The target is a bacterial dUTP diphosphatase.

Target sequence: MPSKAYPGDLGFDLYASVDCEIPPSEQAAVGTGITVEMPEGWGGILKDRSSMALKRIYISAGVIDQGYRGEIKALLRNESQVTYKIRRGDKIAQMVPVQVTDWTVMETSGLKDTDRDANGFGSSGK

Starting nanobody, numbered sequentially along the chain like the target: QVQLQESGGGLVQAGGSLRLSCAASGRDIRIPGMGWYRQAPGKERELVATISEELGTNYADSVRGRFTIARDNAKNTVYLQMNSLNPEDTAVYYCNAFAFVYERRRFGGYWGQGTQVTVSS

In silico complex, binder last:
């Protein structure tokens, strides 16, 4: 269950709904048990946790386009030399709602850059 | 769950102004976004303006400069100040809240019933 943000904090913490392991140089889509029906005019960006990034675990695809319906999954890539273990209930990402325009449609597949990739959604740019 | 109540619609002459309001209520909810949409007879519903919890705004080109969206986070209420109205603004105006409902572990959009705005020439 995502926790409430601090006053002034606009993100939603996301927690793993399953146990899993991510071997070195691999990635996994980790479920959160949170669903979304993203309304027109809005999208979401998944952000890394600093503690995980220090261990070289990054979000590979982090954009949820308007119109998306389904479970929020964090696509995590392990850039370290050791297997990263995730337990159910571990905080694994934060989702930040964003306002969108029509230019954000149609990125449907493929992972992109090193830090914040879209999981089948349109690119946010930076 | 999430209930939305619009008010402030009505009949106004071209060049006039109206202010719409919409209050959202619900148990254990957080509302990262609110917005106004409109639907004229025989047309698809279109986005008018959105506003985030941090009060960032976005407007459709057709209303930019004439309409102002504002939000009172303490009351979960969104407003639309509509100035320089013209007959093409005639539509049913719908409030929408992009909300997280903790009990259901779900983000979604929730709609009000709509309020009629009619601009006479």

All structures and outcomes are computed, with each effect inferred by comparing predicted interfaces rather than measured.

The S52A and Y102V variant of the binder is predicted to lose affinity. In the parent sequence, S52 of CDR2 rests against target W42, and Y102 of CDR3 against target M1 and K4. Neither new residue keeps a steady contact. Binder N96 gains a hydrogen bond to W42, while binder E54 leaves target L10. Both side chains shrink, and either could explain the loss, so the pair is dropped.

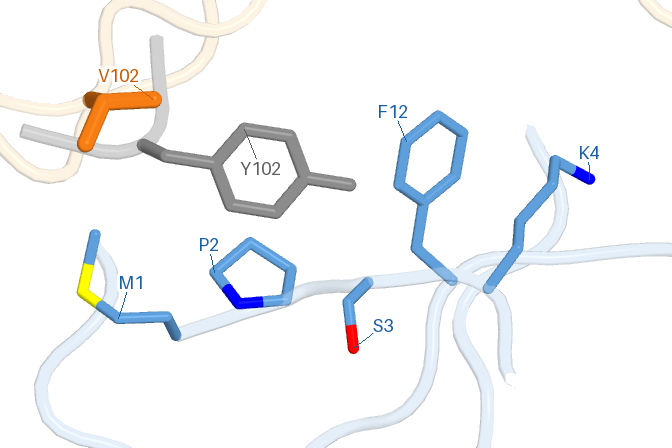
Y102V near target M1, K4 and F12, with the old side chain gray, the new one orange and target residues blue. In every panel, a dashed line is a polar contact in that particular model; a bond that most other predictions lack is treated as absent in the text.

The replacement E54T in CDR2 counts as a predicted winner for binding the target. Glutamate and threonine both lie against target L10, so the contacts alone do not explain the gain. A short, uncharged side chain may be a better neighbor for leucine than a carboxylate. T54 enters the parent sequence.

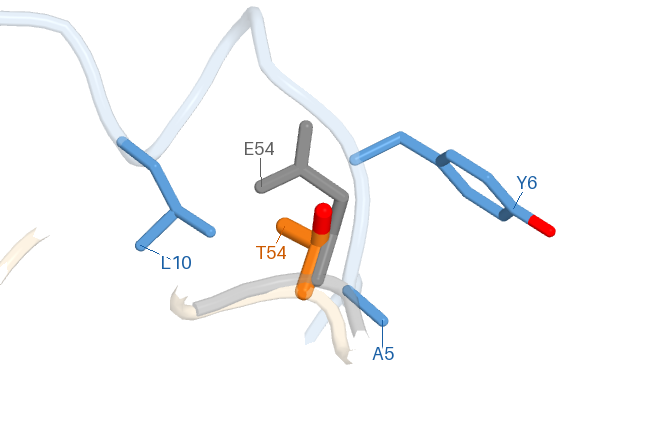
E54T with target A5, Y6 and L10.

Owing to G33R in CDR1, the modelled complex weakens sharply. The binder's glycine only grazes target W42, and the arginine variant cannot be placed on the target with confidence. There may be no room for a side chain here, or the loop may need the backbone freedom of glycine. G33 stays.

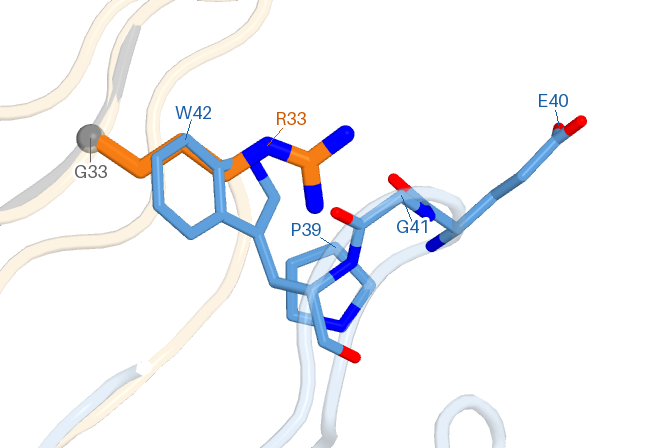
G33R laid onto the parent pose, with target P39, E40, G41 and W42.

Once P32L is made, the predicted interaction with the target is severely undermined. This CDR1 proline sits against target F12 and P97, whereas leucine yields no reliable binding mode. Since leucine is also nonpolar, the compact shape of proline or its restraint on the loop probably matters. P32 is retained.

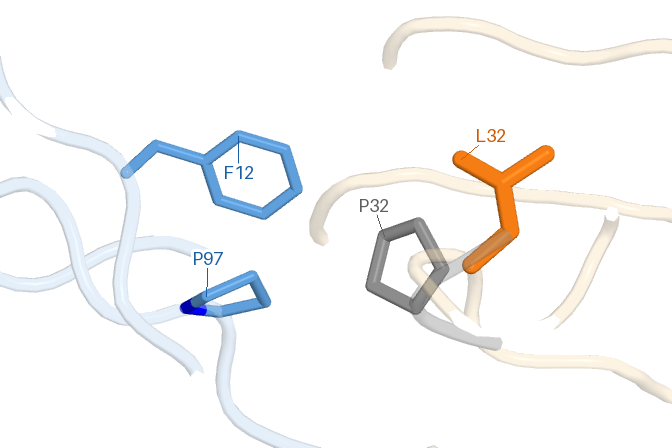
P32L superimposed on the parent pose, with target F12 and P97.

For G33S, the direction of predicted binding is steeply downward. In place of the glycine's slight contact with target W42, there is again no dependable pose. Serine is small and neutral, so the bulk and charge of arginine are unlikely to be the whole problem at this position. The parent sequence is unchanged.

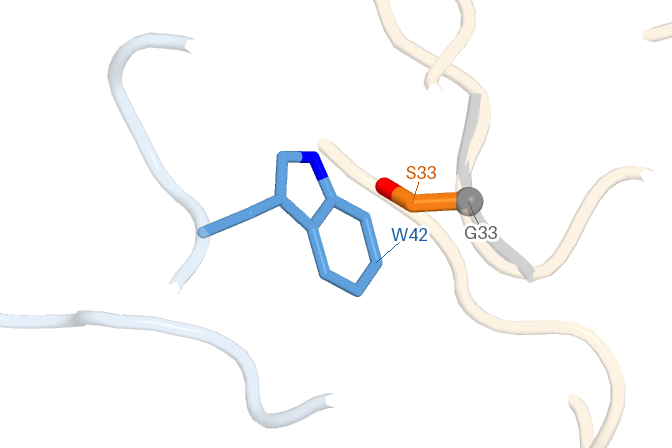
G33S overlaid on the parent pose, with target W42.

With G56N and F107D in place, the binder is predicted to fall far short of the parent sequence. The backbone of G56 in CDR2 hydrogen-bonds to target Q99. F107 in CDR3 lies among target F12, I34, V36, I72 and M95, and pairs its backbone with T35 and E37. The variant has no convincing pose. Burying aspartate in that hydrophobic pocket is the likely cost, though G56N may contribute, and neither is kept.

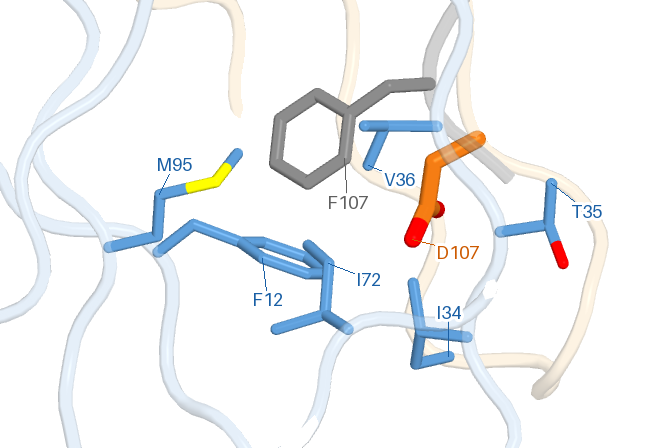
F107D with target F12, I34, T35, V36, I72 and M95.

The R30A and T50K variant is predicted to lose much of its affinity. In CDR1, alanine still touches target F12 but lacks the arginine's hydrogen bonds to the L10 and G11 backbone. In CDR2, threonine's contact with target W42 and hydrogen bonds to Q99 give way to a lysine that leans on Q99 and bonds to the G41 and V100 backbone. Binder N58 switches from target V100 to T101, and binder F100 leaves F12. Two polar anchors change at once, so the blame cannot be divided. Both replacements are discarded.

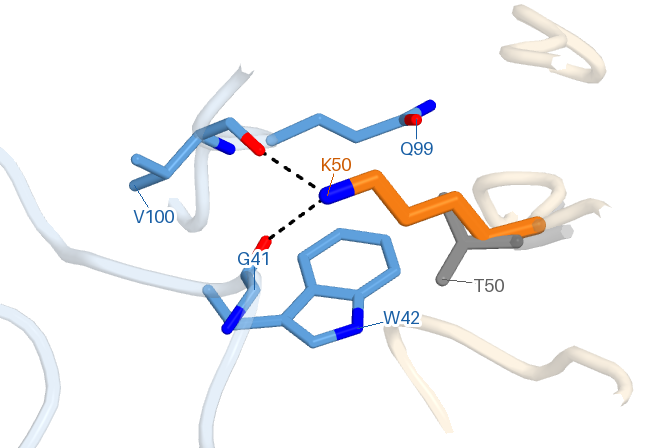
T50K with target G41, W42, Q99 and V100.

The replacement E53N in CDR2 counts as neutral for predicted binding. The glutamate has no steady partner, whereas asparagine touches target G8 and hydrogen-bonds to the D9 backbone. Binder R30 also reaches target A5. These additions bring no clear benefit, perhaps because an exposed hydrogen bond merely replaces one to water. E53 remains.

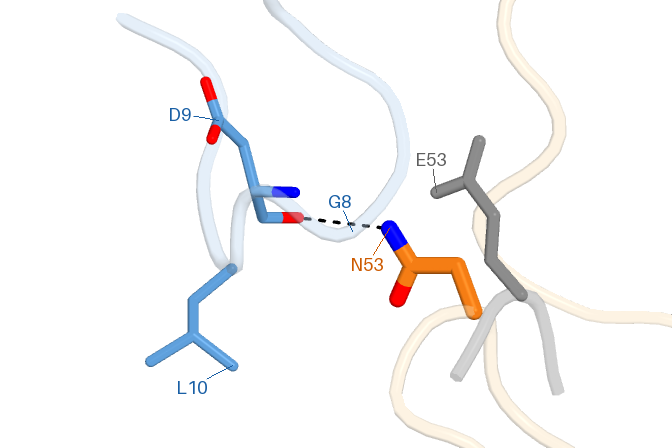
E53N with target G8, D9 and L10.

Owing to T50W and F98Y together, the modelled complex weakens greatly. Binder T50 fits against target W42 and Q99, while F98 in CDR3 nestles among target M38, P39, W42 and P97. No trustworthy pose emerges for the variant. Tryptophan may crowd the first site, or the tyrosine hydroxyl may lack a partner in the second. Neither is carried forward.

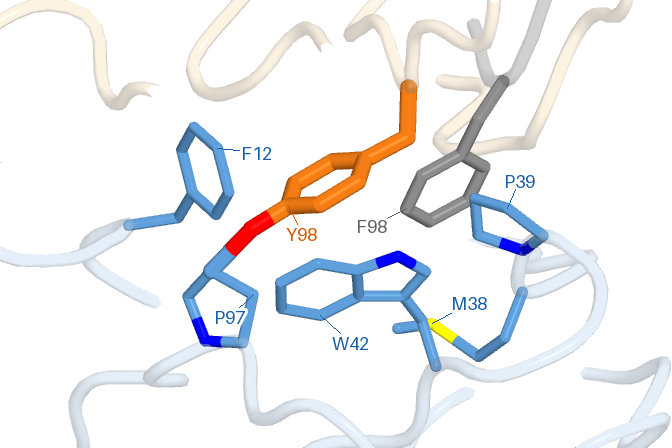
F98Y with target F12, M38, P39, W42 and P97.

Once P32S is made, the predicted interaction is badly undermined. Serine gives up the proline's contacts with target F12 and P97, instead touching G11 and hydrogen-bonding to the L10 backbone. Binder G109 gains a backbone bond to target E37, but binder T50 and S52 leave W42, and N58 loses its bond to V100. Together with P32L, this suggests that proline helps seat the whole binder, and it is kept.

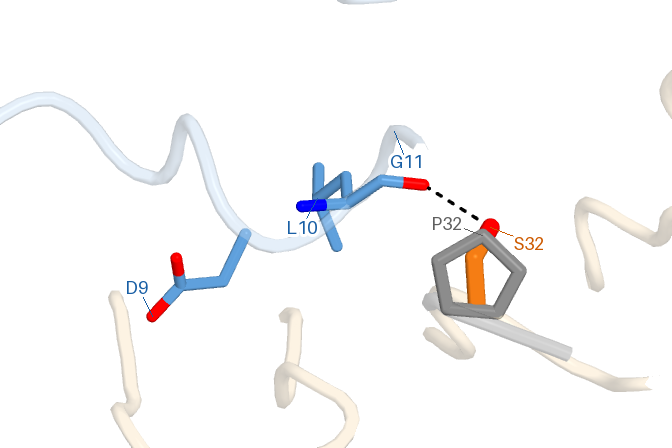
P32S with target D9, L10 and G11, the old binder laid onto the new pose.

For F100H in CDR3, predicted binding moves downward. Phenylalanine spans target F12 and I34, while histidine reaches only F12. The smaller, more polar ring probably covers this hydrophobic surface less well. F100 stays in the parent sequence.

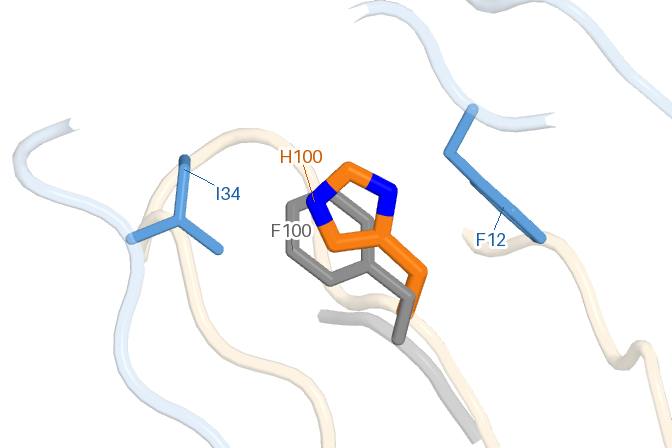
F100H with target F12 and I34.

With S52E and T54V in place, the binder is expected to underperform the parent sequence by a wide margin. These CDR2 positions normally meet target W42 and L10, respectively, but the variant's placement is uncertain. Valine closely matches threonine in shape, making the new charge beside W42 the likelier, though unproven, cause. The pair is rejected.

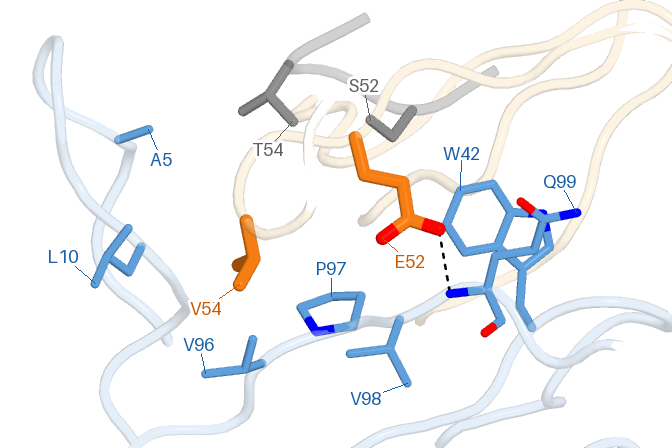
S52E and T54V with target A5, L10, W42, P97 and Q99.

The F107W variant of the binder loses a great deal of predicted affinity. Tryptophan preserves the backbone pairing with target T35 and E37 and still touches F12, V36 and M95, but loses I34 and I72. The larger ring apparently cannot settle into the pocket as phenylalanine does. F107 is retained.

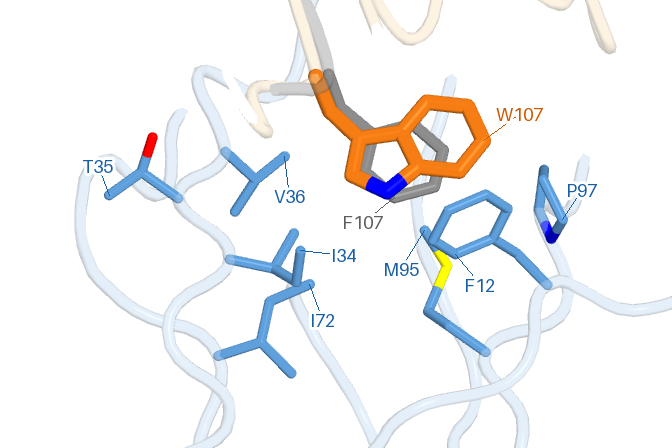
F107W with target F12, I34, T35, V36, I72, M95 and P97.

The combination of S52N and N96M counts as a predicted winner for binding the target. Binder N52 keeps the serine's contact with target W42 and extends to Q99, forming a hydrogen bond. At the base of CDR3, methionine rests on target P39, which N96 scarcely reached. An amide suits glutamine and a nonpolar chain suits proline, so either or both may help. Both join the parent sequence.

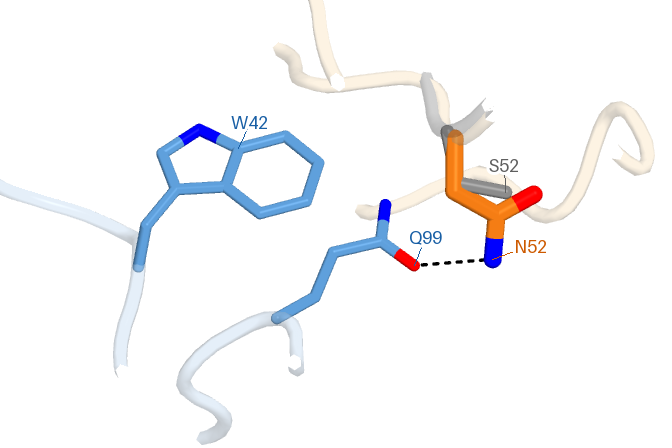
S52N with target W42 and Q99.

Owing to G109S in CDR3, the modelled complex strengthens. Glycine only brushes target E37 and P39, whereas serine hydrogen-bonds to the first and packs against the second. Binder F98 also gains contact with target V36. These gains seem to outweigh the approach of binder R106 to the similarly charged target R69. S109 is carried forward.

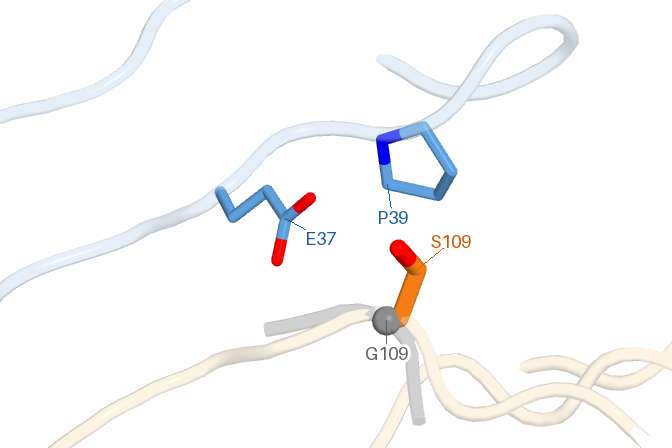
G109S with target E37 and P39.

Once F107S is made, the predicted interaction is heavily undermined. Binder S107 still pairs its backbone with target T35 and E37, but of the pocket residues it touches only V36. Binder R106 moves away from target R69 without rescuing the variant. As with tryptophan, backbone pairing appears insufficient unless the side chain fits the pocket. F107 remains.

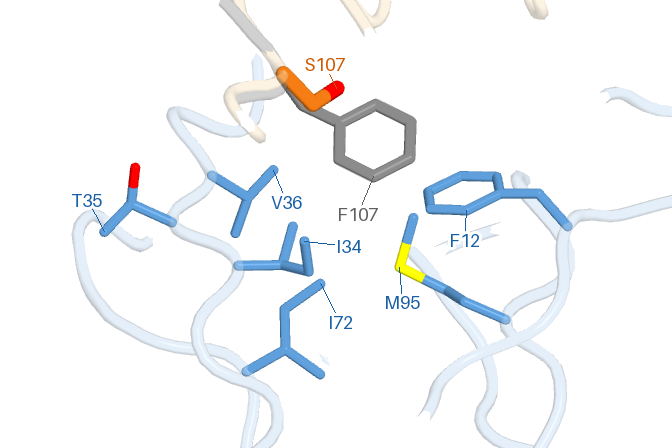
F107S with target F12, I34, T35, V36, I72 and M95.

For G33A with M96R, the direction of predicted binding is sharply downward. In the parent sequence, G33 just reaches target W42 and M96 lies on target P39, but the variant finds no credible pose. The loss fits the earlier results at position 33, although a charge in place of methionine could also be responsible. Neither replacement is kept.

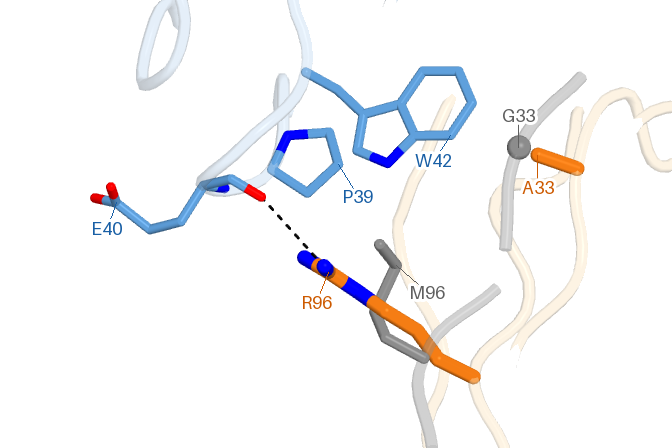
G33A and M96R with target P39, E40 and W42.

The best design carries S52N, E54T, N96M and G109S. It is predicted to bind far better than the starting nanobody, and its interface is modelled with confidence.

Final sequence: QVQLQESGGGLVQAGGSLRLSCAASGRDIRIPGMGWYRQAPGKERELVATINETLGTNYADSVRGRFTIARDNAKNTVYLQMNSLNPEDTAVYYCMAFAFVYERRRFGSYWGQGTQVTVSS

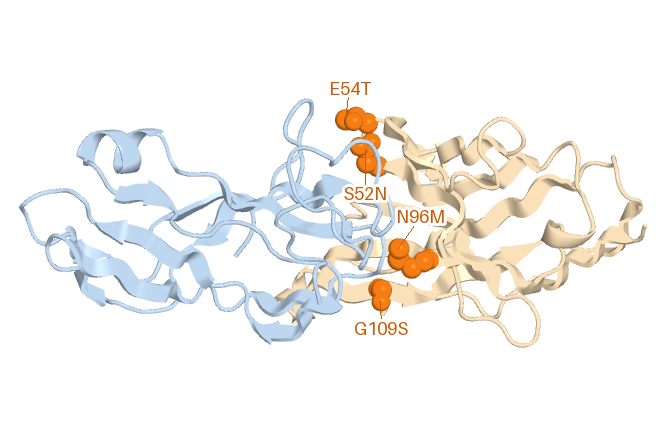
The final complex, with the target pale blue, the binder pale orange and side chains that differ from the start as orange spheres.

The predictions favor a binder that fits the target's hydrophobic surface closely. Phenylalanine at binder position 107 fills the pocket of target F12, I34, V36, I72 and M95 while its backbone pairs with T35 and E37. Binder F100 and P32 flank target F12, and binder F98 covers M38, P39, W42 and P97. Glycine is preferred at binder position 33.

Around this core, the predictions favor modest, uncharged side chains: binder T50 and N52 at target W42 and Q99, T54 at L10, M96 at P39, and S109 at E37, although N52 and M96 were only tested together. The best design also retains the hydrogen bonds from binder R30 to the backbone of target D9 to G11, and the salt bridge from binder R106 to target E37.

The changes to avoid, by these predictions, are adding a side chain at binder position 33, replacing P32, enlarging or shrinking F107, and making position 100 more polar. New charges at binder positions 50, 52, 96 and 107 also look unfavorable, though each was tried only alongside another replacement.